Client: The target is a MazG-like family protein from Bacillota: MKFNTRDKDIMKNLKMIDWLKAELVGSVAALFRAMIRGSEELILDCITGIIITTYILGARLGISFSRIDLNIKARLQDSNMKEHEVEKWFGDITNLRYYMEESRK

The starting design is a 93-residue minibinder: SEPPTDEELVAKLVGIEGENSELIAQFIDVALGLVDDLSPEVKKAAKNVKALLKKGSDDPKARKAIARAELKLLKAIEKWAKEEIKKVEAEMQ

Backbone model:
């Protein structure tokens, strides 16, 4: 079986997706360890890395950054989010929705 | 800055056990569904955590055993991820 240039590009994309999956799973494990340690800096680094990794993974799967942002906004406005425990106790869904509208216009 | 010892991490994990154990259990299910090639070390550690959680006990010895198993699992996952990343990077050259 011979590989041409298009097949090599497909193989590179599949390998990049494997790289991103490993990075994501490892970053979540690291986040849990950072939470146990109580290190705010490590927690922030892990959260940031997870967010970046998921956006890039979306791009490798054919989902644009703007589609992700639009879907986040839509889900934050979903009526089911009013009944979320984090919203009931802290208002976090409402706060995040407001933040997204202010910072990503 | 000295990194905390495993016993110090276990003590902290026992202090937050209920909420953290649930998150780790959910993470195990997600990780097993996302990737097919988790190492035998990870799979064994995950099985041990789930078995200890199913037994459930409030005594301090059982809570420490759960915390140690959870820490071992998290370390195993991080090790697997580093090795997998290196392997994929080598193949991309």
């Amino acid at each position: 079986m011979k590989f041409n240039t298009r097949d090599k590009d497909i193989m590179k994309n599949l390998k990049m997706i494997d790289w991103l999956k490993a990075e994501l799973v490892g970053s979540v494990a690291a986040l849990f360890r950072a939470m146990i340690r109580g290190s705010e800096e490590l927690i922030l680094d892990c959260i940031t890395g997870i967010i970046i990794t998921t956006y890039i993974l979306g791009a490798r799967l054919g989902i644009s950054f703007s589609r992700i942002d639009l879907n986040i906004k839509a889900r934050l406005q979903d009526s089911n989010m009013k009944e979320h425990e984090v919203e009931k106790w802290f208002g976090d869904i409402t706060n995040l929705r407001y933040y997204m509208e202010e910072s990503r216009k | 800055s000295e990194p905390p010892t495993d016993e110090e991490l276990v003590a902290k994990l026992v202090g937050i056990e209920g909420e953290n154990s649930e998150l780790i259990a959910q993470f195990i299910d997600v990780a097993l569904g996302l990737v097919d090639d988790l190492s035998p070390e990870v799979k064994k550690a995950a099985k041990n955590v789930k078995a200890l959680l199913k037994k459930g006990s409030d005594d301090p010895k059982a809570r420490k055993a759960i915390a140690r198993a959870e820490l071992k699992l998290l370390k195993a996952i991080e090790k697997w991820a580093k090795e997998e990343i290196k392997k994929v990077e080598a193949e991309m050259q």

How does it sit?

Consultant: All structures and outcomes here are computed predictions, plausible but unconfirmed by experiment. The binder lays its first and third helices along one target helix. From the first, Leu9 and Leu13 cover target Ile36, Leu23 and Ile24 meet target Phe32, and Phe27 rests on target Val25, Val28, Ala29 and Phe32. The third runs from Leu74 and Glu78, beside target Arg33, to Glu91 and Met92, beside target Lys15 and Met16.

Client: What happens with the binder mutations Leu23Ala and Leu34Val in the first helix, plus Glu78Asp in the third?

Consultant: Predicted binding is reduced. The smaller side chains at 23 and 34 hardly reach target Phe32 and Lys21, where the leucines pack. Asp78 keeps the salt bridge to target Arg33 but loses glutamate's packing there and on target Ala29 and Ala30. The combined loss of packing is a likely cause.

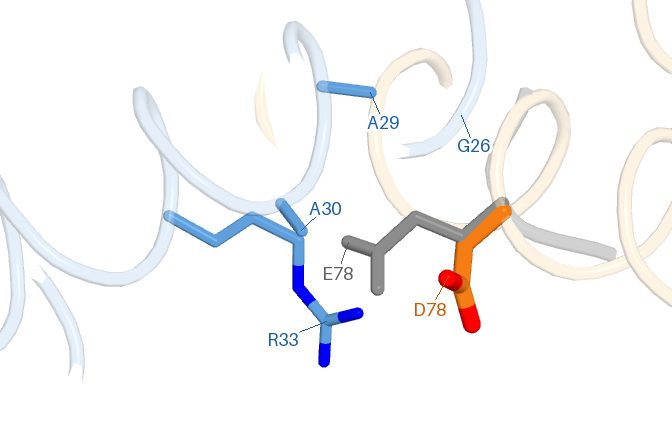
Glu78Asp near target Gly26, Ala29, Ala30 and Arg33, with the old side chain gray, the new one orange and target residues blue. Here and below, any dashes link polar atoms that lie close in one sampled model; the text counts only contacts that most of the models share.

Client: What about Leu23Ile, with Val35Trp in a loop and Ala81Thr in the third helix?

Consultant: This design has greatly reduced predicted binding and no reliable placement on the target. In the starting design, Val35 only grazes target Lys21, and Ala81 grazes target Ala22 and Gly26. Larger side chains may not fit there, though no single mutation can be blamed.

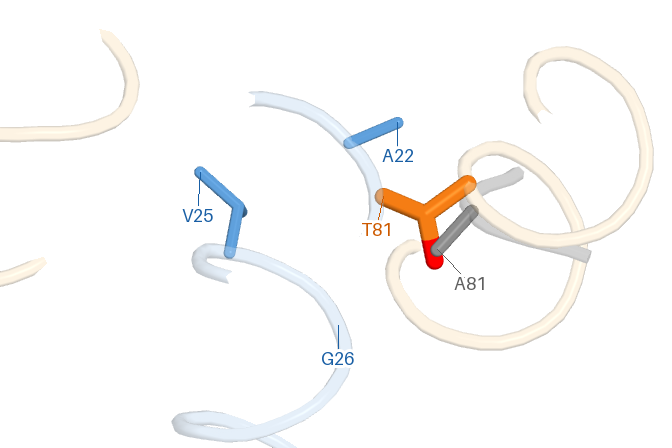
Ala81Thr beside target Ala22, Val25 and Gly26.

Client: And Val35Ile, with Leu74Phe and Glu89Thr in the third helix?

Consultant: They reduce predicted binding. Leu74 lies against target Ala29, Phe32 and Arg33, while Glu89 hydrogen-bonds to target Trp19. A rigid ring might crowd the first site and threonine might fall short of the second, but the new arrangement is too uncertain to tell.

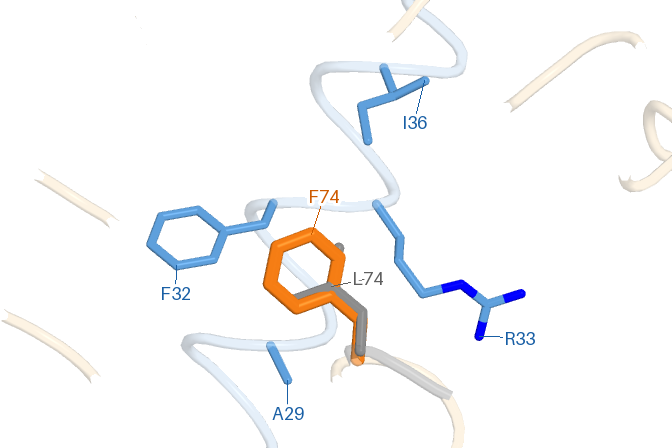
Leu74Phe with target Ala29, Phe32, Arg33 and Ile36.

Client: How do Leu71Met, Ile77Leu and Glu91Tyr fare, all in the third helix?

Consultant: Together they leave predicted binding reduced. Met71 makes fuller contact with target Arg33, but Leu77 loses target Val25 and keeps only target Ala29. Tyr91 replaces a salt bridge to target Lys15 with packing. The losses seem to outweigh the gain.

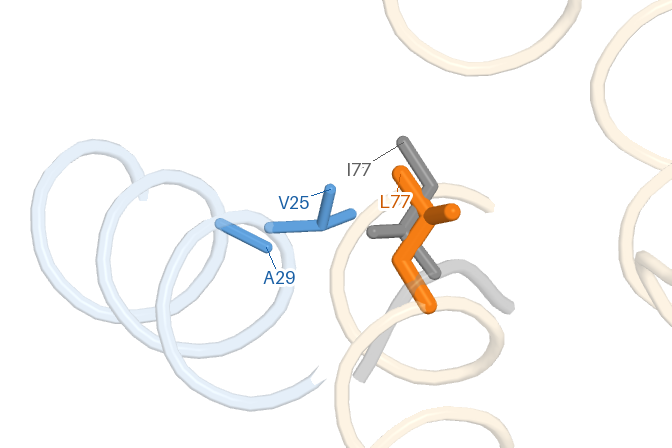
Ile77Leu beside target Val25 and Ala29.

Client: What comes of Leu9Asp, Leu34Phe and Leu71Lys?

Consultant: Predicted binding is reduced, and the new contacts cannot be trusted. Aspartate puts a charge where Leu9 covers target Ile36 and Arg37, plausibly spoiling a hydrophobic contact. Lys71 could also repel target Arg33, and Phe34 may fit poorly against target Lys21.

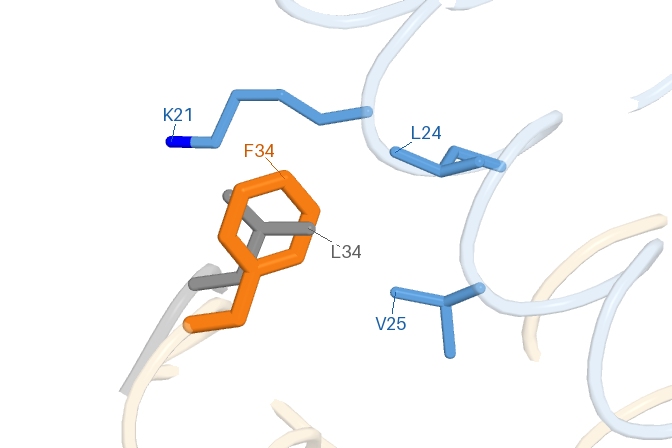
Leu34Phe near target Lys21, Leu24 and Val25.

Client: And Leu32Gln alone, in the first helix?

Consultant: It improves predicted binding, making this design the current lead. Neither side chain touches the target consistently, so the contacts do not explain the gain. Gln32 is carried forward.

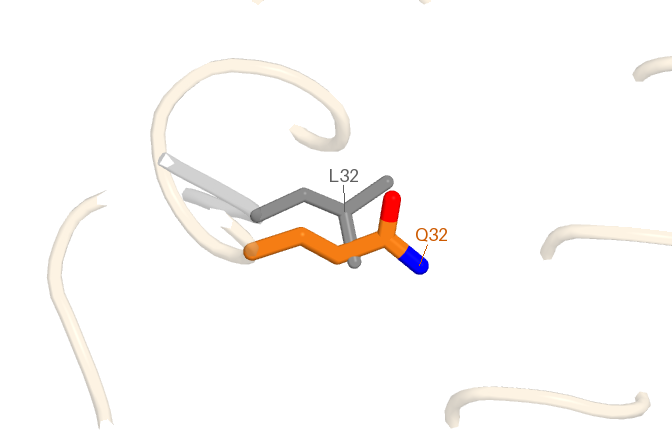
Leu32Gln, with no target residue near enough to draw.

Client: Suppose the current lead takes Leu13His, Ile24Val and Glu78Asp.

Consultant: Then predicted binding is reduced. His13 still meets target Ile36 and Val24 still meets target Phe32, but one is more polar and the other smaller, which may suit those hydrophobic partners less. Asp78 only brushes target Arg33, without glutamate's salt bridge or packing.

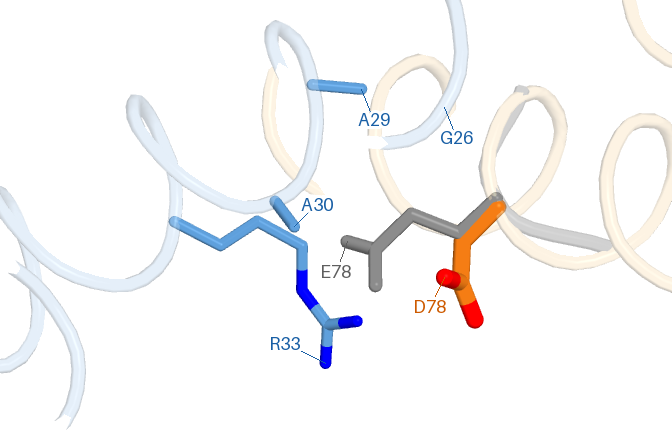
Glu78Asp alongside target Gly26, Ala29, Ala30 and Arg33.

Client: What do Phe27Trp, Val35Ala and Glu78Ile do?

Consultant: They sharply reduce predicted binding, leaving no dependable pose. Tryptophan may crowd the hydrophobic patch under Phe27, and isoleucine offers target Arg33 no polar partner. Ala35 shortens a side chain that just reaches target Lys21 and Val25. Their effects cannot be separated.

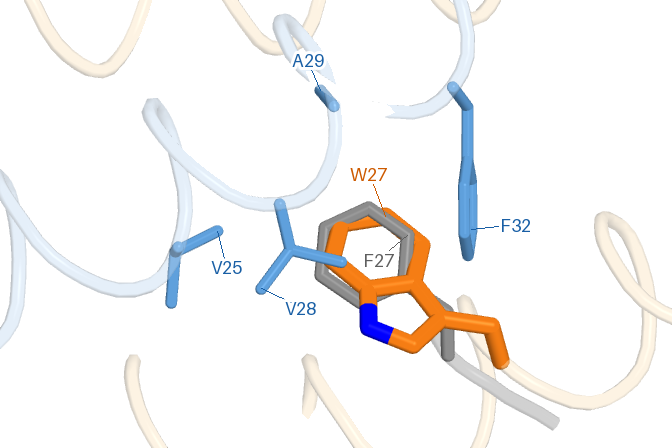
Phe27Trp with target Val25, Val28, Ala29 and Phe32.

Client: How about Pro4Ala in the opening loop, with Ala81Arg and Ile85Val in the third helix?

Consultant: Predicted binding is greatly reduced, and the binder's position is unclear. In the current lead, Pro4 rests on target Arg37 and Ile85 on target Trp19, Ala22 and Glu23, so trimming them could cost packing. Arginine may also be too bulky where Ala81 faces target Ala22 and Gly26, consistent with the Ala81Thr design.

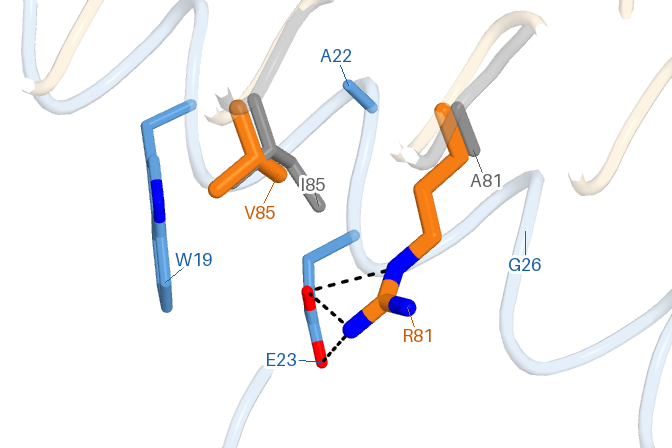
Ile85Val and Ala81Arg near target Trp19, Ala22, Glu23 and Gly26.

Client: What does Leu34Ala do by itself?

Consultant: That one mutation strongly reduces predicted binding. The backbone hydrogen bond to target Lys21 survives, but the packing against it disappears. Leu23 also loses target Phe32, and Phe27 loses target Ala29. Leucine's contact with the lysine's hydrocarbon stem probably helps seat the whole first helix.

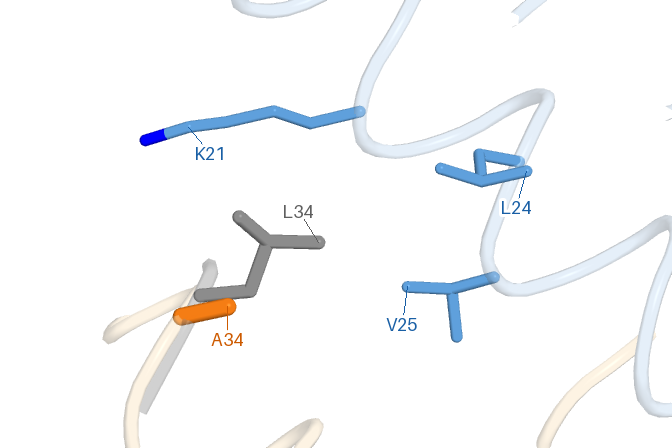
Leu34Ala beside target Lys21, Leu24 and Val25.

Client: And Pro4Tyr?

Consultant: Predicted binding is essentially unchanged. Either ring lies against target Arg37, suggesting some tolerance in this loop. Binder Asp36 comes near the like-charged target Asp18, with no evident net cost. The current lead keeps proline.

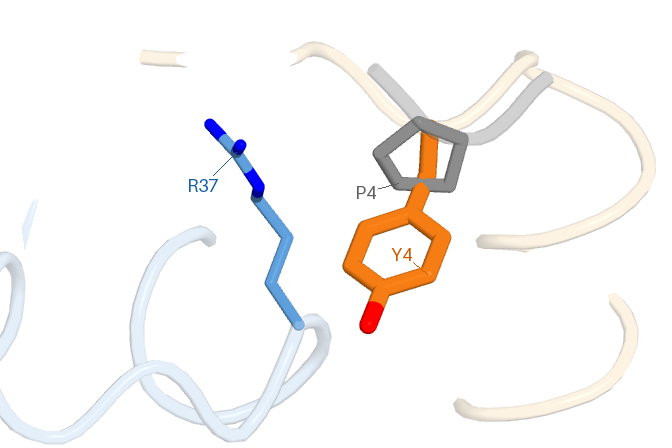
Pro4Tyr next to target Arg37.

Client: What about Glu91Pro, near the third helix's end?

Consultant: The result is reduced predicted binding. The packing and salt bridge with target Lys15 vanish, Ile85 loses target Ala22, and Glu89 loses its hydrogen bond to target Trp19. Proline lacks the backbone hydrogen a helix needs, so distortion may explain the wider losses.

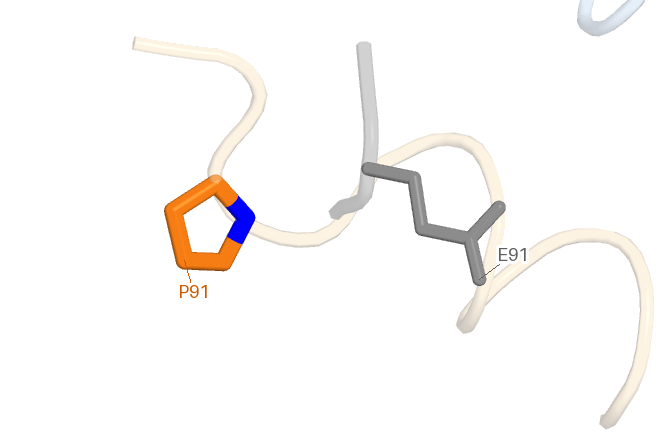
Glu91Pro, with the old binder overlaid on the new pose and no target residue near enough to draw.

Client: How do Lys12Arg in the first helix and Val88Ile and Glu91Tyr in the third turn out?

Consultant: Predicted binding is improved, and all three enter the current lead. Arg12 keeps lysine's packing on target Ile36 and adds hydrogen bonds to the backbone of target Ile36 and Arg37. The larger Ile88 reaches target Asp18 as well as target Lys15 and Trp19. Tyr91 touches target Lys15 without the salt bridge. The added contacts plausibly help, but no mutation is isolated.

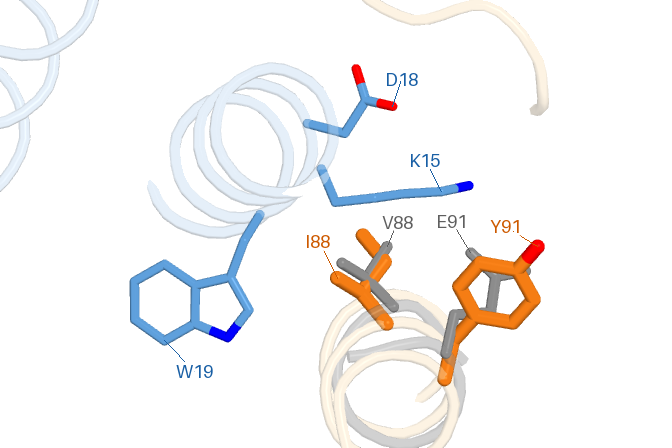
Val88Ile and Glu91Tyr with target Lys15, Asp18 and Trp19.

Client: What follows from Glu89Pro?

Consultant: It reduces predicted binding. The hydrogen bond to target Trp19 goes, Ile85 slips off target Ala22, and Ile88 leaves target Lys15 and Asp18, although Leu71 gains target Arg33. Again, proline probably disturbs the helix.

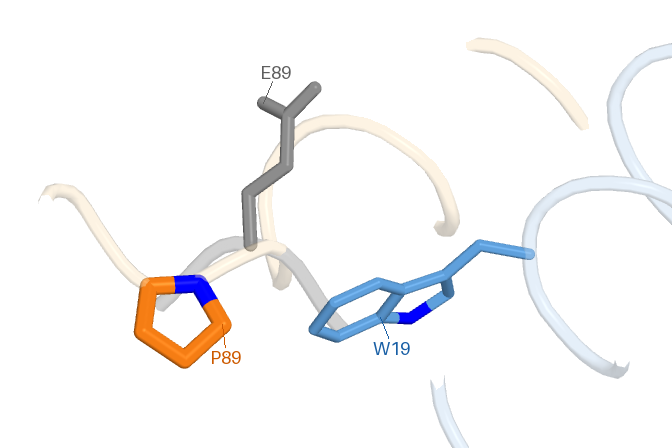
Glu89Pro near target Trp19.

Client: And Leu13Pro, Asn20Ile and Phe27Trp, all in the first helix?

Consultant: Here predicted binding is reduced. Ile20 gains packing on target Met35 and Ile36, and Trp27 keeps phenylalanine's partners, so the larger ring can fit. However, Pro13 loses target Ile36, while Arg12 loses its packing there and its hydrogen bond to target Arg37. Helix disruption by proline is a reasonable suspect.

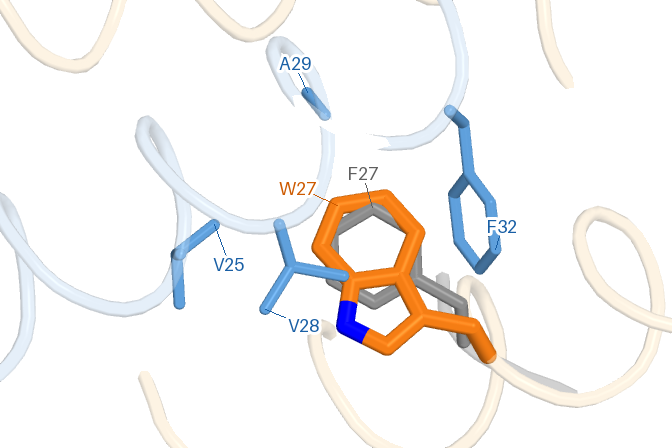
Phe27Trp against target Val25, Val28, Ala29 and Phe32.

Client: What about Asp37Asn in a loop, Glu78Ser, and the reversion Tyr91Glu?

Consultant: This combination improves predicted binding and becomes the current lead. Ser78 hydrogen-bonds to target Arg33 in place of glutamate's salt bridge and packing. Binder Lys75 no longer lies against that arginine, which may ease repulsion, while Ile77 loses target Val25. Glu91 touches target Lys15 as tyrosine does, and binder position 37 has no lasting contact either way. The credit cannot be divided among them.

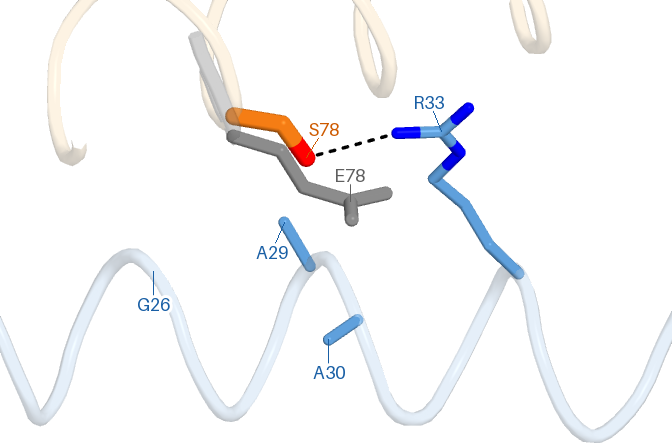
Glu78Ser with target Gly26, Ala29, Ala30 and Arg33.

Client: Which design is best overall?

Consultant: That last one: SEPPTDEELVARLVGIEGENSELIAQFIDVAQGLVDNLSPEVKKAAKNVKALLKKGSDDPKARKAIARAELKLLKAISKWAKEEIKKIEAEMQ

It carries Lys12Arg, Leu32Gln, Asp37Asn, Glu78Ser and Val88Ile. Predicted binding is greatly improved over the start, and the interface is modelled with confidence.

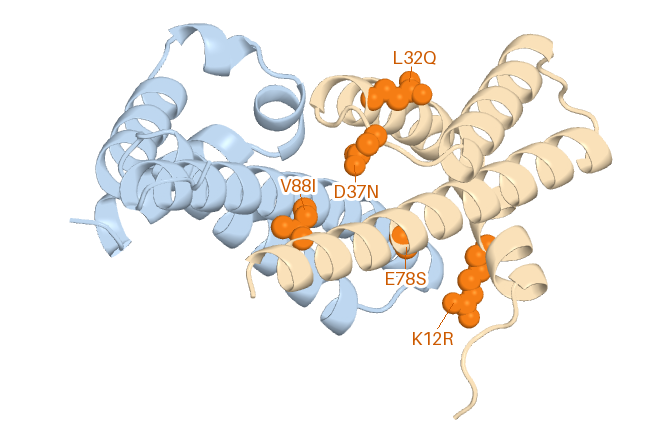
The final complex, with the target pale blue, the binder pale orange and side chains that differ from the start as orange spheres.

Client: So what does this target want from a binder?

Consultant: The predictions favor two unbroken helices presenting hydrophobic side chains. On the first, that means Leu9, Leu13 and Ile16 around target Ile36, Leu23 and Ile24 on target Phe32, and Phe27 on the central patch. Leu34 against target Lys21 has the clearest individual support. On the third, Leu74 and Ile77 cover target Ala29, Trp80 covers target Ala22 and Val25, and Ile85 and Ile88 meet target Trp19.

Around that core they favor polar partners: Arg12 for the backbone of target Arg37, Glu89 for target Trp19, and Ser78 for target Arg33, where a salt bridge appears unnecessary. Away from the contacts, glutamine is preferred to leucine at binder position 32.

They argue against helical prolines at binder positions 89 and 91, and against shrinking Leu34. Less certainly, since these mutations come in groups, they also disfavor proline at 13, aspartate at 9 or 78, and side chains larger than alanine at 81.